Scientist: Which surface of the target, the bacterial phosphocarrier protein HPr, does this antibody Fv cover? I have both sequences here, with residues numbered sequentially along each chain.
Target, HPr: MRQFDYVIKDPEGLHARPAGLLVQCAKECTSKISISTSQASADAKKLFKVMGLGVASGEKFTVTVEGKDEAVDSDKIRAFLEANL
Starting antibody, heavy and light chains: VH: QVQLQESGPGLVKPSETLSLTCTVSGGSNGLTRDSWIRQPPGKGLEWIGYIDPNGGAYYNPSLKSRVTISVDTAKNQFSLNLNSVTAADTAVYYCARRPYYPLDDDDEVRLTVVWGQGTPVTVSS VL: DIVMTQSPLSLPVTPGEPASMSCRSSQSLLALDFIYMLDWYLQKPGQSPQLLIYLASNRGSGVSDRFSGSGSGTNFTLKISRVEAEDVGVYYCMQSLFYPVTFGPGTKVDIK

In silico complex, binder last:
């Protein structure tokens, strides 16, 4: 299991367009990926569950990656977030 | 079944603050997005803003400097404050609740969006 | 802001016959795969808006199967297979992919 925190920089937070980009990235991974706040957790491959977390710009969330490819997938998600969101 | 009801003054003087409350009754919708929308007389619908389950509020940029949306979970209410109103703010104000979907691994539930009946607000001396 | 346009703005209909209306957005409403953040609402005279279609093609809870939505990208269509008198009102499309959320100007449907 791999886990890291991220503070989203996109001015729209984790809403329709930014959430769609993240979910697309997560769906390219074979690992089980979840996104968590202090209040809720969502499967990172499910667009509307990710949007429902209500993550605003500048807020922190936690990514959890679990599976056979967790090291590679965790690095992919982190790099994607840092470059795009 | 969930119901929404707007309440607040129907007449507000120019330069004052418009304050409205939406009261939610009749159970729970799970995770929801709660919104304020307005409709000027004879015109279309304008999105004011919404509030996410975690309390994050998002506003129409045209109103952002004047608008605040807040929630009172103890009273099952969410509210709109619009500062420094003018005649251009005369409208019917609606609150609305939209559940997120799919909430679980089951995608078969069809969406319902619940609207209040609307409350007319006139800005006039 | 994403501009939503609707055509026609006025649509006279005959009960029992089909009707069709369109909505266009200034940019693609594609969020992911085939998910388009485009909803349709009906506002009957003197009433609040009510959801008809969400995500371009899904009927809301309790909505008659006489209503269907279709489209992709920037072009969307709402169809009524058999118009009834209670279908009178203004039909709005709404996009929620970009901020601010924006509505089209509406298509007013009247019996004629």
């Amino acid at each position: 299991m791999r886990q890291f925190d991220y503070v989203i920089k996109d001015p729209e937070g984790l809403h329709a367009r930014p959430a769609g980009l993240l979910v697309q990235c997560a769906k390219e991974c074979t690992s089980k990926i979840s996104i968590s706040t202090s209040q809720a957790s969502a499967d990172a491959k499910k667009l509307f569950k990710v949007m429902g977390l209500g993550v605003a710009s500048g807020e922190k969330f936690t990514v959890t990656v679990e599976g056979k490819d967790e090291a590679v997938d965790s690095d992919k998600i982190r790099a994607f977030l840092e470059a795009n969101l | 079944q969930v119901q929404l009801q707007e309440s607040g003054p129907g007449l507000v003087k120019p330069s004052e603050t418009l304050s409205l409350t939406c009261t939610v009754s009749g159970g729970s919708n799970g995770l929801t997005r709660d919104s304020w929308i307005r409709q000027p007389p004879g015109k279309g619908l304008e999105w004011i803003g919404y509030i996410d389950p975690n309390g994050g509020a998002y506003y129409n940029p045209s109103l952002k400097s004047r608008v605040t949306i807040s929630v009172d979970t103890a009273k099952n209410q969410f509210s709109l404050n619009l500062n420094s109103v003018t005649a251009a703010d005369t409208a019917v104000y609606y609150c609305a609740r939209r559940p997120y979907y799919p909430l679980d691994d089951d995608d078969e539930v069809r969406l319902t969006v619940v609207w209040g009946q609307g409350t007319p607000v006139t800005v006039s001396s | 802001d994403i501009v939503m346009t609707q055509s026609p703005l006025s649509l006279p209909v005959t009960p029992g016959e089909p009707a069709s209306m369109s909505c266009r957005s200034s940019q693609s409403l594609l969020a992911l795969d085939f998910i388009y953040m485009l909803d349709w609402y009906l506002q009957k005279p003197g009433q609040s808006p009510q959801l008809l279609i969400y995500l371009a093609s899904n009927r809301g809870s309790g909505v008659s199967d006489r209503f269907s939505g279709s489209g992709s990208g920037t072009n969307f269509t709402l169809k009524i297979s058999r118009v009834e008198a209670e279908d009178v009102g203004v039909y709005y499309c709404m996009q929620s992919l970009f901020y601010p959320v924006t509505f089209g100007p509406g298509t007013k449907v009247d019996i004629k």

Colleague: It covers a largely nonpolar helical patch, formed by Ala16, Leu47, Phe48 and Met51 of HPr, together with the polar ground around it. That includes Glu12, Lys27 and His15, the residue that carries the phosphate in HPr's normal work. The light-chain lies over much of the patch, through Leu32, Ile35, Met37, Leu55 and Leu97, while its Asp33 forms a salt bridge with Lys27. On the heavy-chain, Arg33, Tyr50, Asp52 and Tyr58 all hydrogen-bond to His15, Asn54 reaches the Leu53 backbone, and Tyr100 and Tyr101 cover Met51, Gly52 and Phe48. Nobody has measured this binding: the structures and the outcomes are both computed predictions.

Scientist: Take the starting design as the incumbent, then. What happens with heavy-chain P102Q plus light-chain L97Q?

Colleague: Predicted affinity is lower, so the incumbent stays. Pro102, in CDR-H3, only grazes Lys49 of HPr. Leu97, in CDR-L3, lies against Ala16 and Arg17. The variant's modelled pose is too uncertain to show what either glutamine does. Polar glutamine probably suits Ala16 less well than leucine does, but the two mutations are not separated.

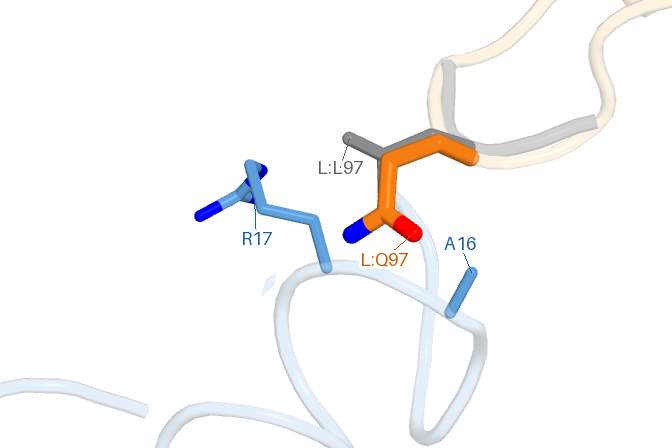
Light-chain L97Q beside HPr residues Ala16 and Arg17, with the old side chain gray, the new one orange and the target blue, laid onto the earlier design's pose. Dashes in these pictures mark polar contacts in a single prediction; a bond that most other predictions lack is treated as absent in the text.

Scientist: Next is a triple: heavy-chain P53Q with light-chain L55W and Y99S. How does it compare?

Colleague: This variant has lower predicted affinity, and it is not carried forward. In the incumbent, Pro53 of CDR-H2 has slight contact with Gln39 and Gly52, Leu55 of CDR-L2 covers Phe48, and Tyr99 of CDR-L3 rests against Glu12 and His15. The new contacts can't be read with confidence. Serine is much smaller than tyrosine, so lost contact at position 99 may contribute, though any of the three could matter.

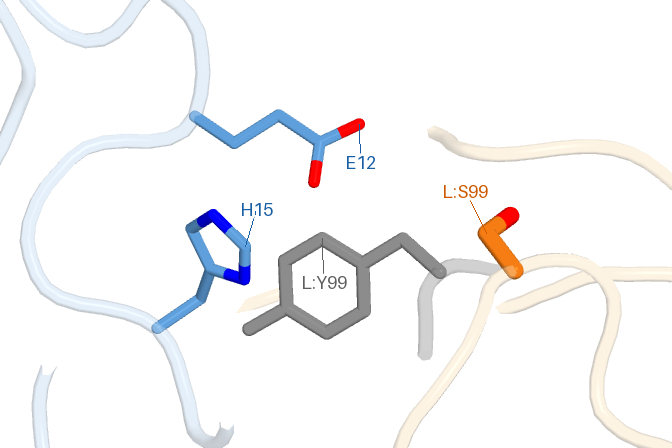
Light-chain Y99S beside HPr residues Glu12 and His15.

Scientist: What about heavy-chain P53S and Y58T together with light-chain L55N?

Colleague: Lower predicted affinity again, with the incumbent unchanged. Tyr58, in CDR-H2, hydrogen-bonds to His15 and also lies against His15 and Ala56. Pro53 and Leu55 have the roles already described. No reliable pose shows what replaces them. Threonine lacks tyrosine's ring and asparagine is polar where leucine meets Phe48, so both swaps plausibly cost contact; the result can't be divided among them.

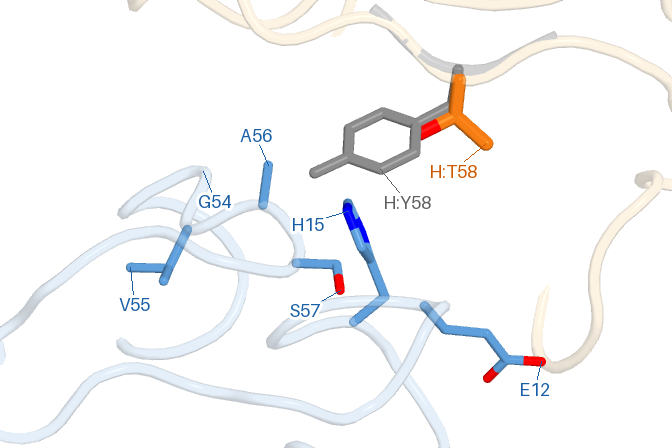
Heavy-chain Y58T near HPr residues Glu12, His15 and Gly54 to Ser57, laid onto the earlier design's pose.

Scientist: Now heavy-chain N54D and L103F, with light-chain F98Y?

Colleague: The prediction is for lower affinity, and the incumbent holds. Asn54, in CDR-H2, has a side-chain hydrogen bond to the backbone of Leu53. Leu103, in CDR-H3, makes only marginal contact with Lys49, and Phe98, in CDR-L3, sits against Arg17. The modelled variant doesn't settle into a trustworthy arrangement. N54D puts a negative charge where a neutral amide was, which may disturb that hydrogen bond, but the three mutations come as a set.

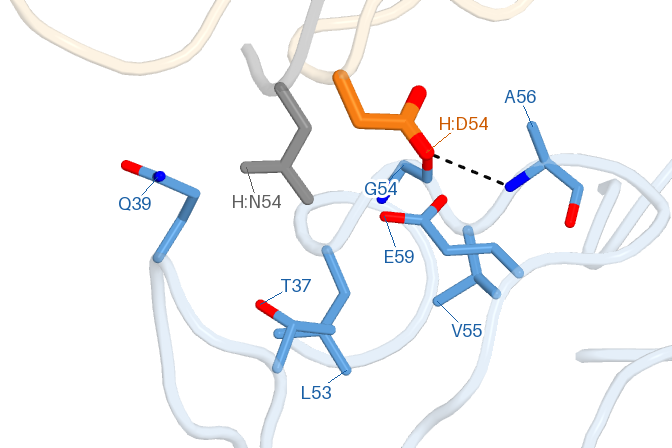
Heavy-chain N54D near HPr residues Thr37, Gln39, Leu53 to Ala56 and Glu59.

Scientist: Heavy-chain D105Y is a single mutation. Does it change anything?

Colleague: It does: predicted affinity is lower, and the variant is dropped. Asp105 is in CDR-H3 but has no lasting contact with HPr in the incumbent, and the pose with tyrosine is unreliable. The contacts therefore don't explain the drop. All they show is that a position without a direct contact can still matter to the prediction.

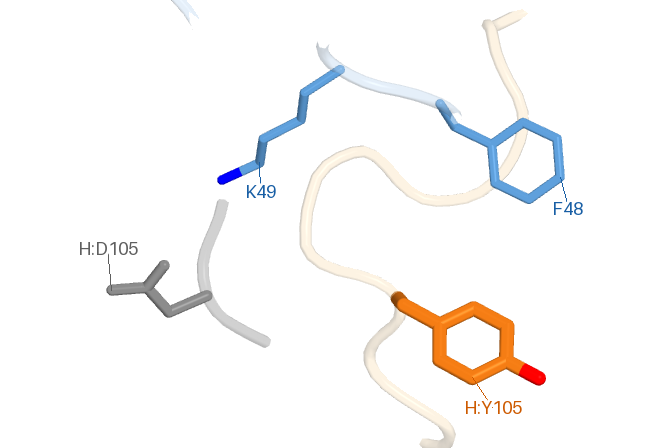
Heavy-chain D105Y near HPr residues Phe48 and Lys49, laid onto the earlier design's pose.

Scientist: And heavy-chain Y50S with light-chain A31R and F98G?

Colleague: Affinity is predicted to be lower, leaving the incumbent in place. Tyr50, in CDR-H2, hydrogen-bonds to His15 and lies against it. Ala31, in CDR-L1, lightly meets Gly20 and Leu47, and Phe98 covers part of Arg17. The replacements' contacts remain unclear. The variant removes two aromatic rings and adds a large charged side chain, so a loss of fit is a reasonable inference, but not one to pin on a single mutation.

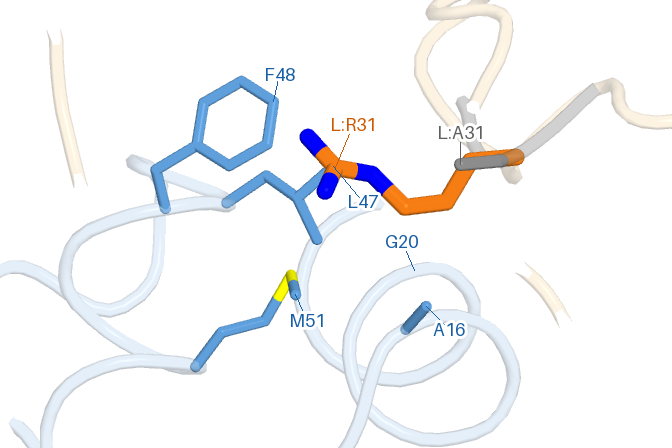
Light-chain A31R near HPr residues Ala16, Gly20, Leu47, Phe48 and Met51, laid onto the earlier design's pose.

Scientist: Heavy-chain N54T tests that asparagine by itself. What does it do?

Colleague: Predicted affinity is lower here too, and the incumbent keeps its asparagine. Nothing else changes, so this result belongs to position 54. Asn54 hydrogen-bonds to the Leu53 backbone; threonine is smaller and has no amide, so it may not replace that bond. The variant's pose is too uncertain to confirm this.

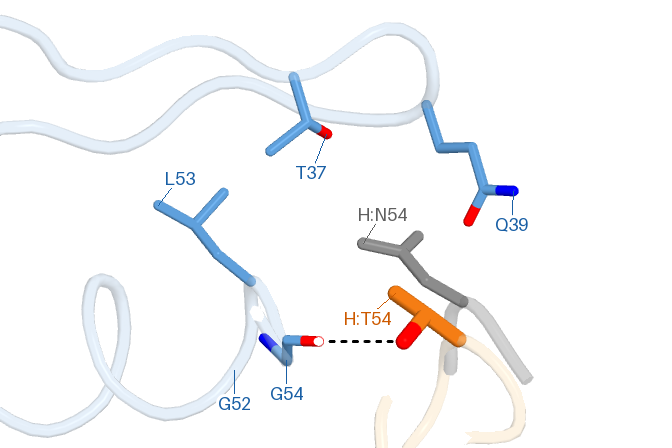
Heavy-chain N54T near HPr residues Thr37, Gln39, Gly52, Leu53 and Gly54.

Scientist: Back to CDR-H3, with heavy-chain P102W alone?

Colleague: Predicted affinity is essentially unchanged, so the mutation isn't adopted. Proline has only a faint contact with Lys49, and tryptophan has no steady contact with HPr at all. A large aromatic side chain probably adds little when it finds no target surface to cover.

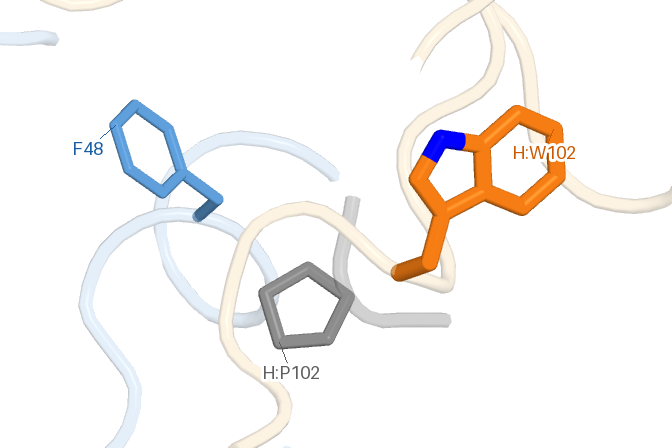
Heavy-chain P102W near HPr residue Phe48.

Scientist: Then light-chain L32V, a small trim in CDR-L1?

Colleague: Predicted affinity is far higher, and this variant becomes the new incumbent. Valine keeps leucine's contacts with Val23, Gln24 and Leu47, and neighboring Asp33 now also lies against Lys27. Yet heavy-chain Asp52 and Tyr58 lose their hydrogen bonds to His15, and Tyr58 no longer rests on it. The smaller nonpolar side chain may simply fit better, but the contacts don't account for so large a gain.

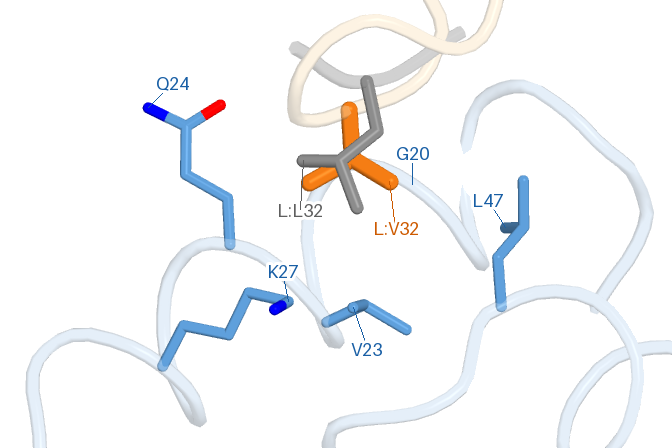
Light-chain L32V beside HPr residues Gly20, Val23, Gln24, Lys27 and Leu47.

Scientist: Starting from that incumbent, what do heavy-chain N54L, Y100W and P102F do together?

Colleague: They bring far lower predicted affinity, and the incumbent remains. In it, Asn54 hydrogen-bonds to the Gly54 backbone and touches that glycine, Tyr100 of CDR-H3 covers Met51 and Gly52, and Pro102 brushes Phe48. The variant gives no dependable view of the new side chains. Leucine can't make a side-chain hydrogen bond, a likely part of the loss, though the other two mutations may share in it.

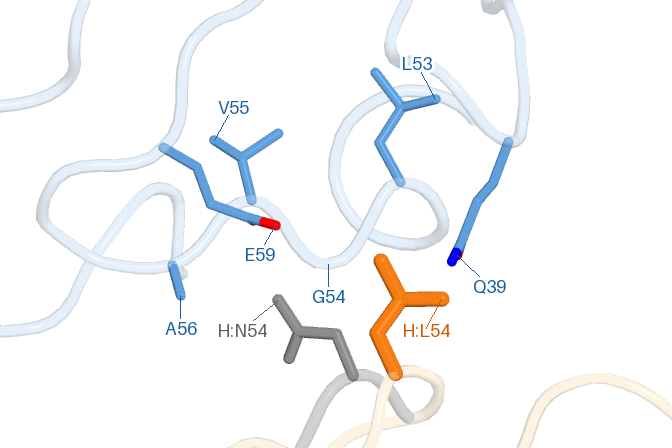
Heavy-chain N54L near HPr residues Gln39, Leu53 to Ala56 and Glu59.

Scientist: Light-chain L55I is a much gentler swap. Does it register?

Colleague: There is no real change in predicted affinity, and the incumbent keeps leucine. Isoleucine still covers Phe48, as expected from a nonpolar side chain of the same size. Light-chain Tyr99 loses its contact with His15, without a clear effect on the prediction.

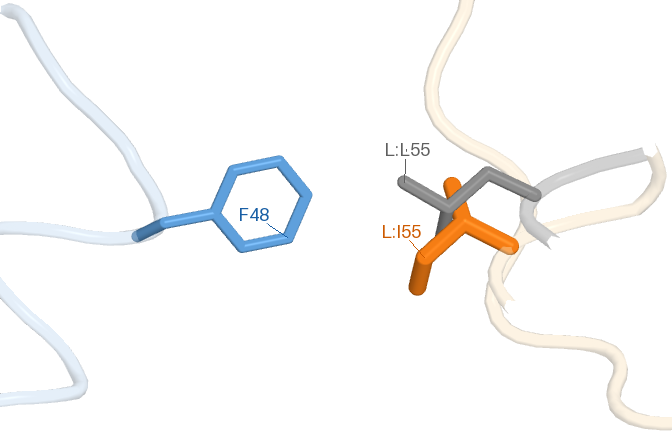
Light-chain L55I beside HPr residue Phe48.

Scientist: How about heavy-chain Y58N on its own?

Colleague: Lower predicted affinity, so Tyr58 stays in the incumbent. Both tyrosine and asparagine touch Glu12, while light-chain Tyr99 loses contact with His15. Asparagine is smaller and has no ring, so it probably covers less of HPr even though it meets the same residue.

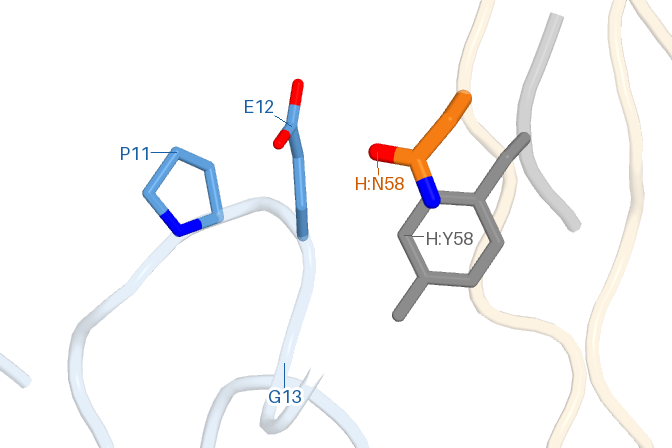
Heavy-chain Y58N beside HPr residues Pro11, Glu12 and Gly13.

Scientist: Now a pair, heavy-chain L31G and light-chain M37F?

Colleague: With this pair, predicted affinity is higher, and the variant is the new incumbent. Leu31, in CDR-H1, has only a passing contact with Gly52, and glycine has none. In CDR-L1, Met37 touches Phe48, whereas Phe37 spreads over Ala16, Leu47, Phe48 and Met51. A broad aromatic side chain suits that nonpolar patch, which makes M37F the likelier contributor, but the pair is never split.

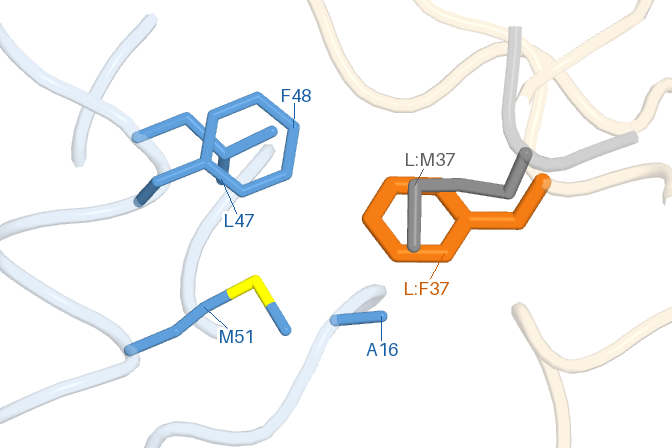
Light-chain M37F beside HPr residues Ala16, Leu47, Phe48 and Met51.

Scientist: What if light-chain D33I replaces the charge in CDR-L1?

Colleague: Predicted affinity is far lower, and the incumbent keeps its aspartate. Asp33 holds Lys27 through a salt bridge; Ile33 merely skims Gln24. Some contacts do appear elsewhere: heavy-chain Asn54 meets Gly54, Tyr58 hydrogen-bonds to the Glu12 backbone, and light-chain Val32 shifts from Gly20 and Val23 toward Lys27. They don't make up for the change. Losing the negative charge opposite a positive lysine is the likely reason.

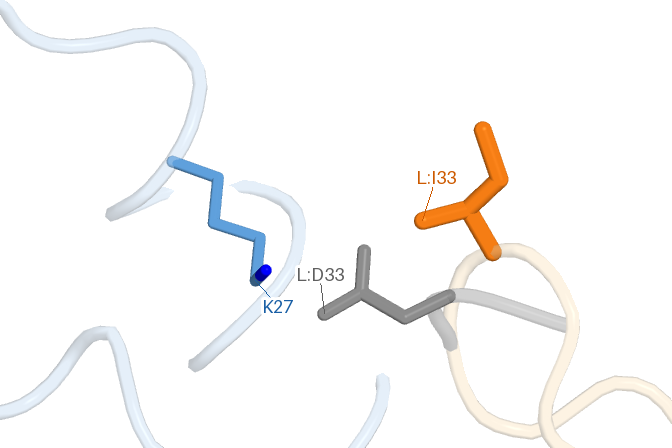
Light-chain D33I beside HPr residue Lys27.

Scientist: And light-chain Y99P, by itself?

Colleague: The variant's predicted affinity is lower, so it goes no further. Oddly, its contacts look richer. Tyr99 touches Glu12, while Pro99 touches Glu12 and His15. Heavy-chain Asn54 also meets Gly54, Tyr58 hydrogen-bonds to the Glu12 backbone, and light-chain Gln27 hydrogen-bonds to Arg17. Nothing in those contacts explains the drop.

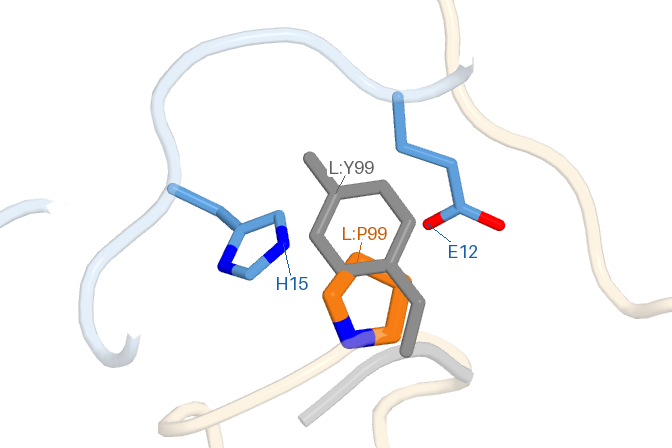
Light-chain Y99P beside HPr residues Glu12 and His15.

Scientist: Then heavy-chain P53H and G56N, with light-chain Y99L?

Colleague: Predicted affinity is higher, and this variant replaces the incumbent. Pro53 and Gly56, both in CDR-H2, have no steady contact beforehand. His53 now hydrogen-bonds through its side chain to the Gly52 backbone, and Asn56 rests on Ala56. Leu99 still touches Glu12, as tyrosine does, and its own backbone adds a hydrogen bond to that residue. The new contacts plausibly help, but the share of each mutation is unknown.

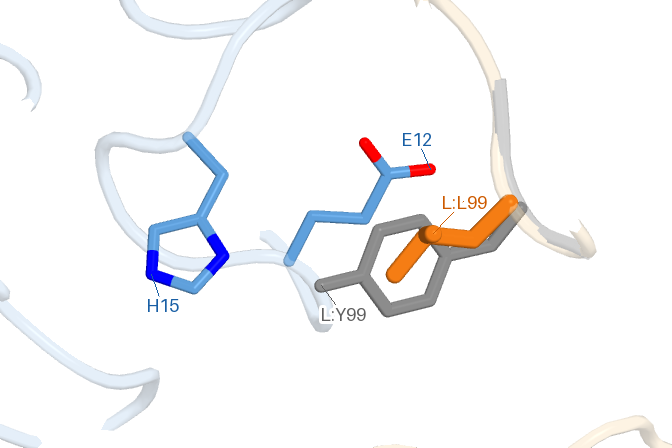
Light-chain Y99L beside HPr residues Glu12 and His15.

Scientist: Which design is the overall best, and how does it differ from the start?

Colleague: It is this last incumbent, with predicted affinity far higher than the starting design's. It carries heavy-chain L31G, P53H and G56N, and light-chain L32V, M37F and Y99L.
Final antibody, heavy and light chains: VH: QVQLQESGPGLVKPSETLSLTCTVSGGSNGGTRDSWIRQPPGKGLEWIGYIDHNGNAYYNPSLKSRVTISVDTAKNQFSLNLNSVTAADTAVYYCARRPYYPLDDDDEVRLTVVWGQGTPVTVSS VL: DIVMTQSPLSLPVTPGEPASMSCRSSQSLLAVDFIYFLDWYLQKPGQSPQLLIYLASNRGSGVSDRFSGSGSGTNFTLKISRVEAEDVGVYYCMQSLFLPVTFGPGTKVDIK

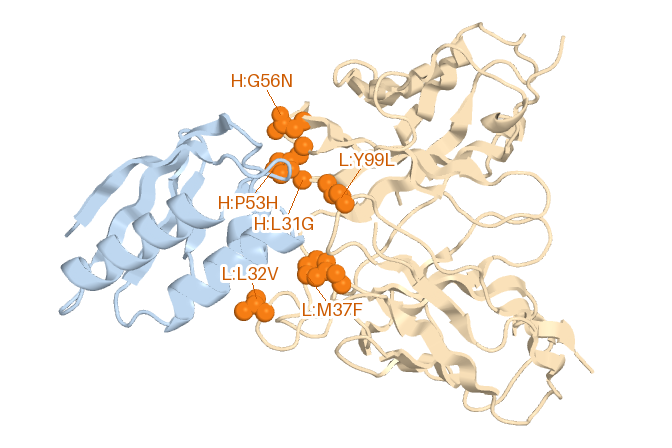
The whole final complex, with HPr in pale blue, the antibody in pale orange, and the side chains that differ from the start as orange spheres.

Scientist: So what does this surface of HPr want from a binder?

Colleague: The predictions favor nonpolar light-chain side chains over the Ala16, Leu47, Phe48 and Met51 patch. Valine at 32 has the clearest support, and phenylalanine at 37 looks good but arrives with L31G. Position 55 accepts leucine or isoleucine; asparagine and tryptophan there appear only in losing groups. Leucine at 97 is best kept, though its one replacement is also tested in company.

Charge matters at Lys27, where light-chain Asp33 should stay acidic. On the heavy-chain, Asn54 deserves protection: threonine alone lowers the prediction, and aspartate and leucine fall within groups that do too. Tyr58 should also stay, since asparagine alone is worse, and keeping Tyr50 beside His15 is the cautious choice.

Near Glu12, light-chain 99 does poorly as proline, and as serine within a group, while leucine belongs to a successful trio. In that same trio, heavy-chain His53 and Asn56 add contacts worth keeping. What the predictions advise against is bulk that finds no surface, as with tryptophan at heavy-chain 102, and assuming that a residue without contacts is free to change, as Asp105 shows.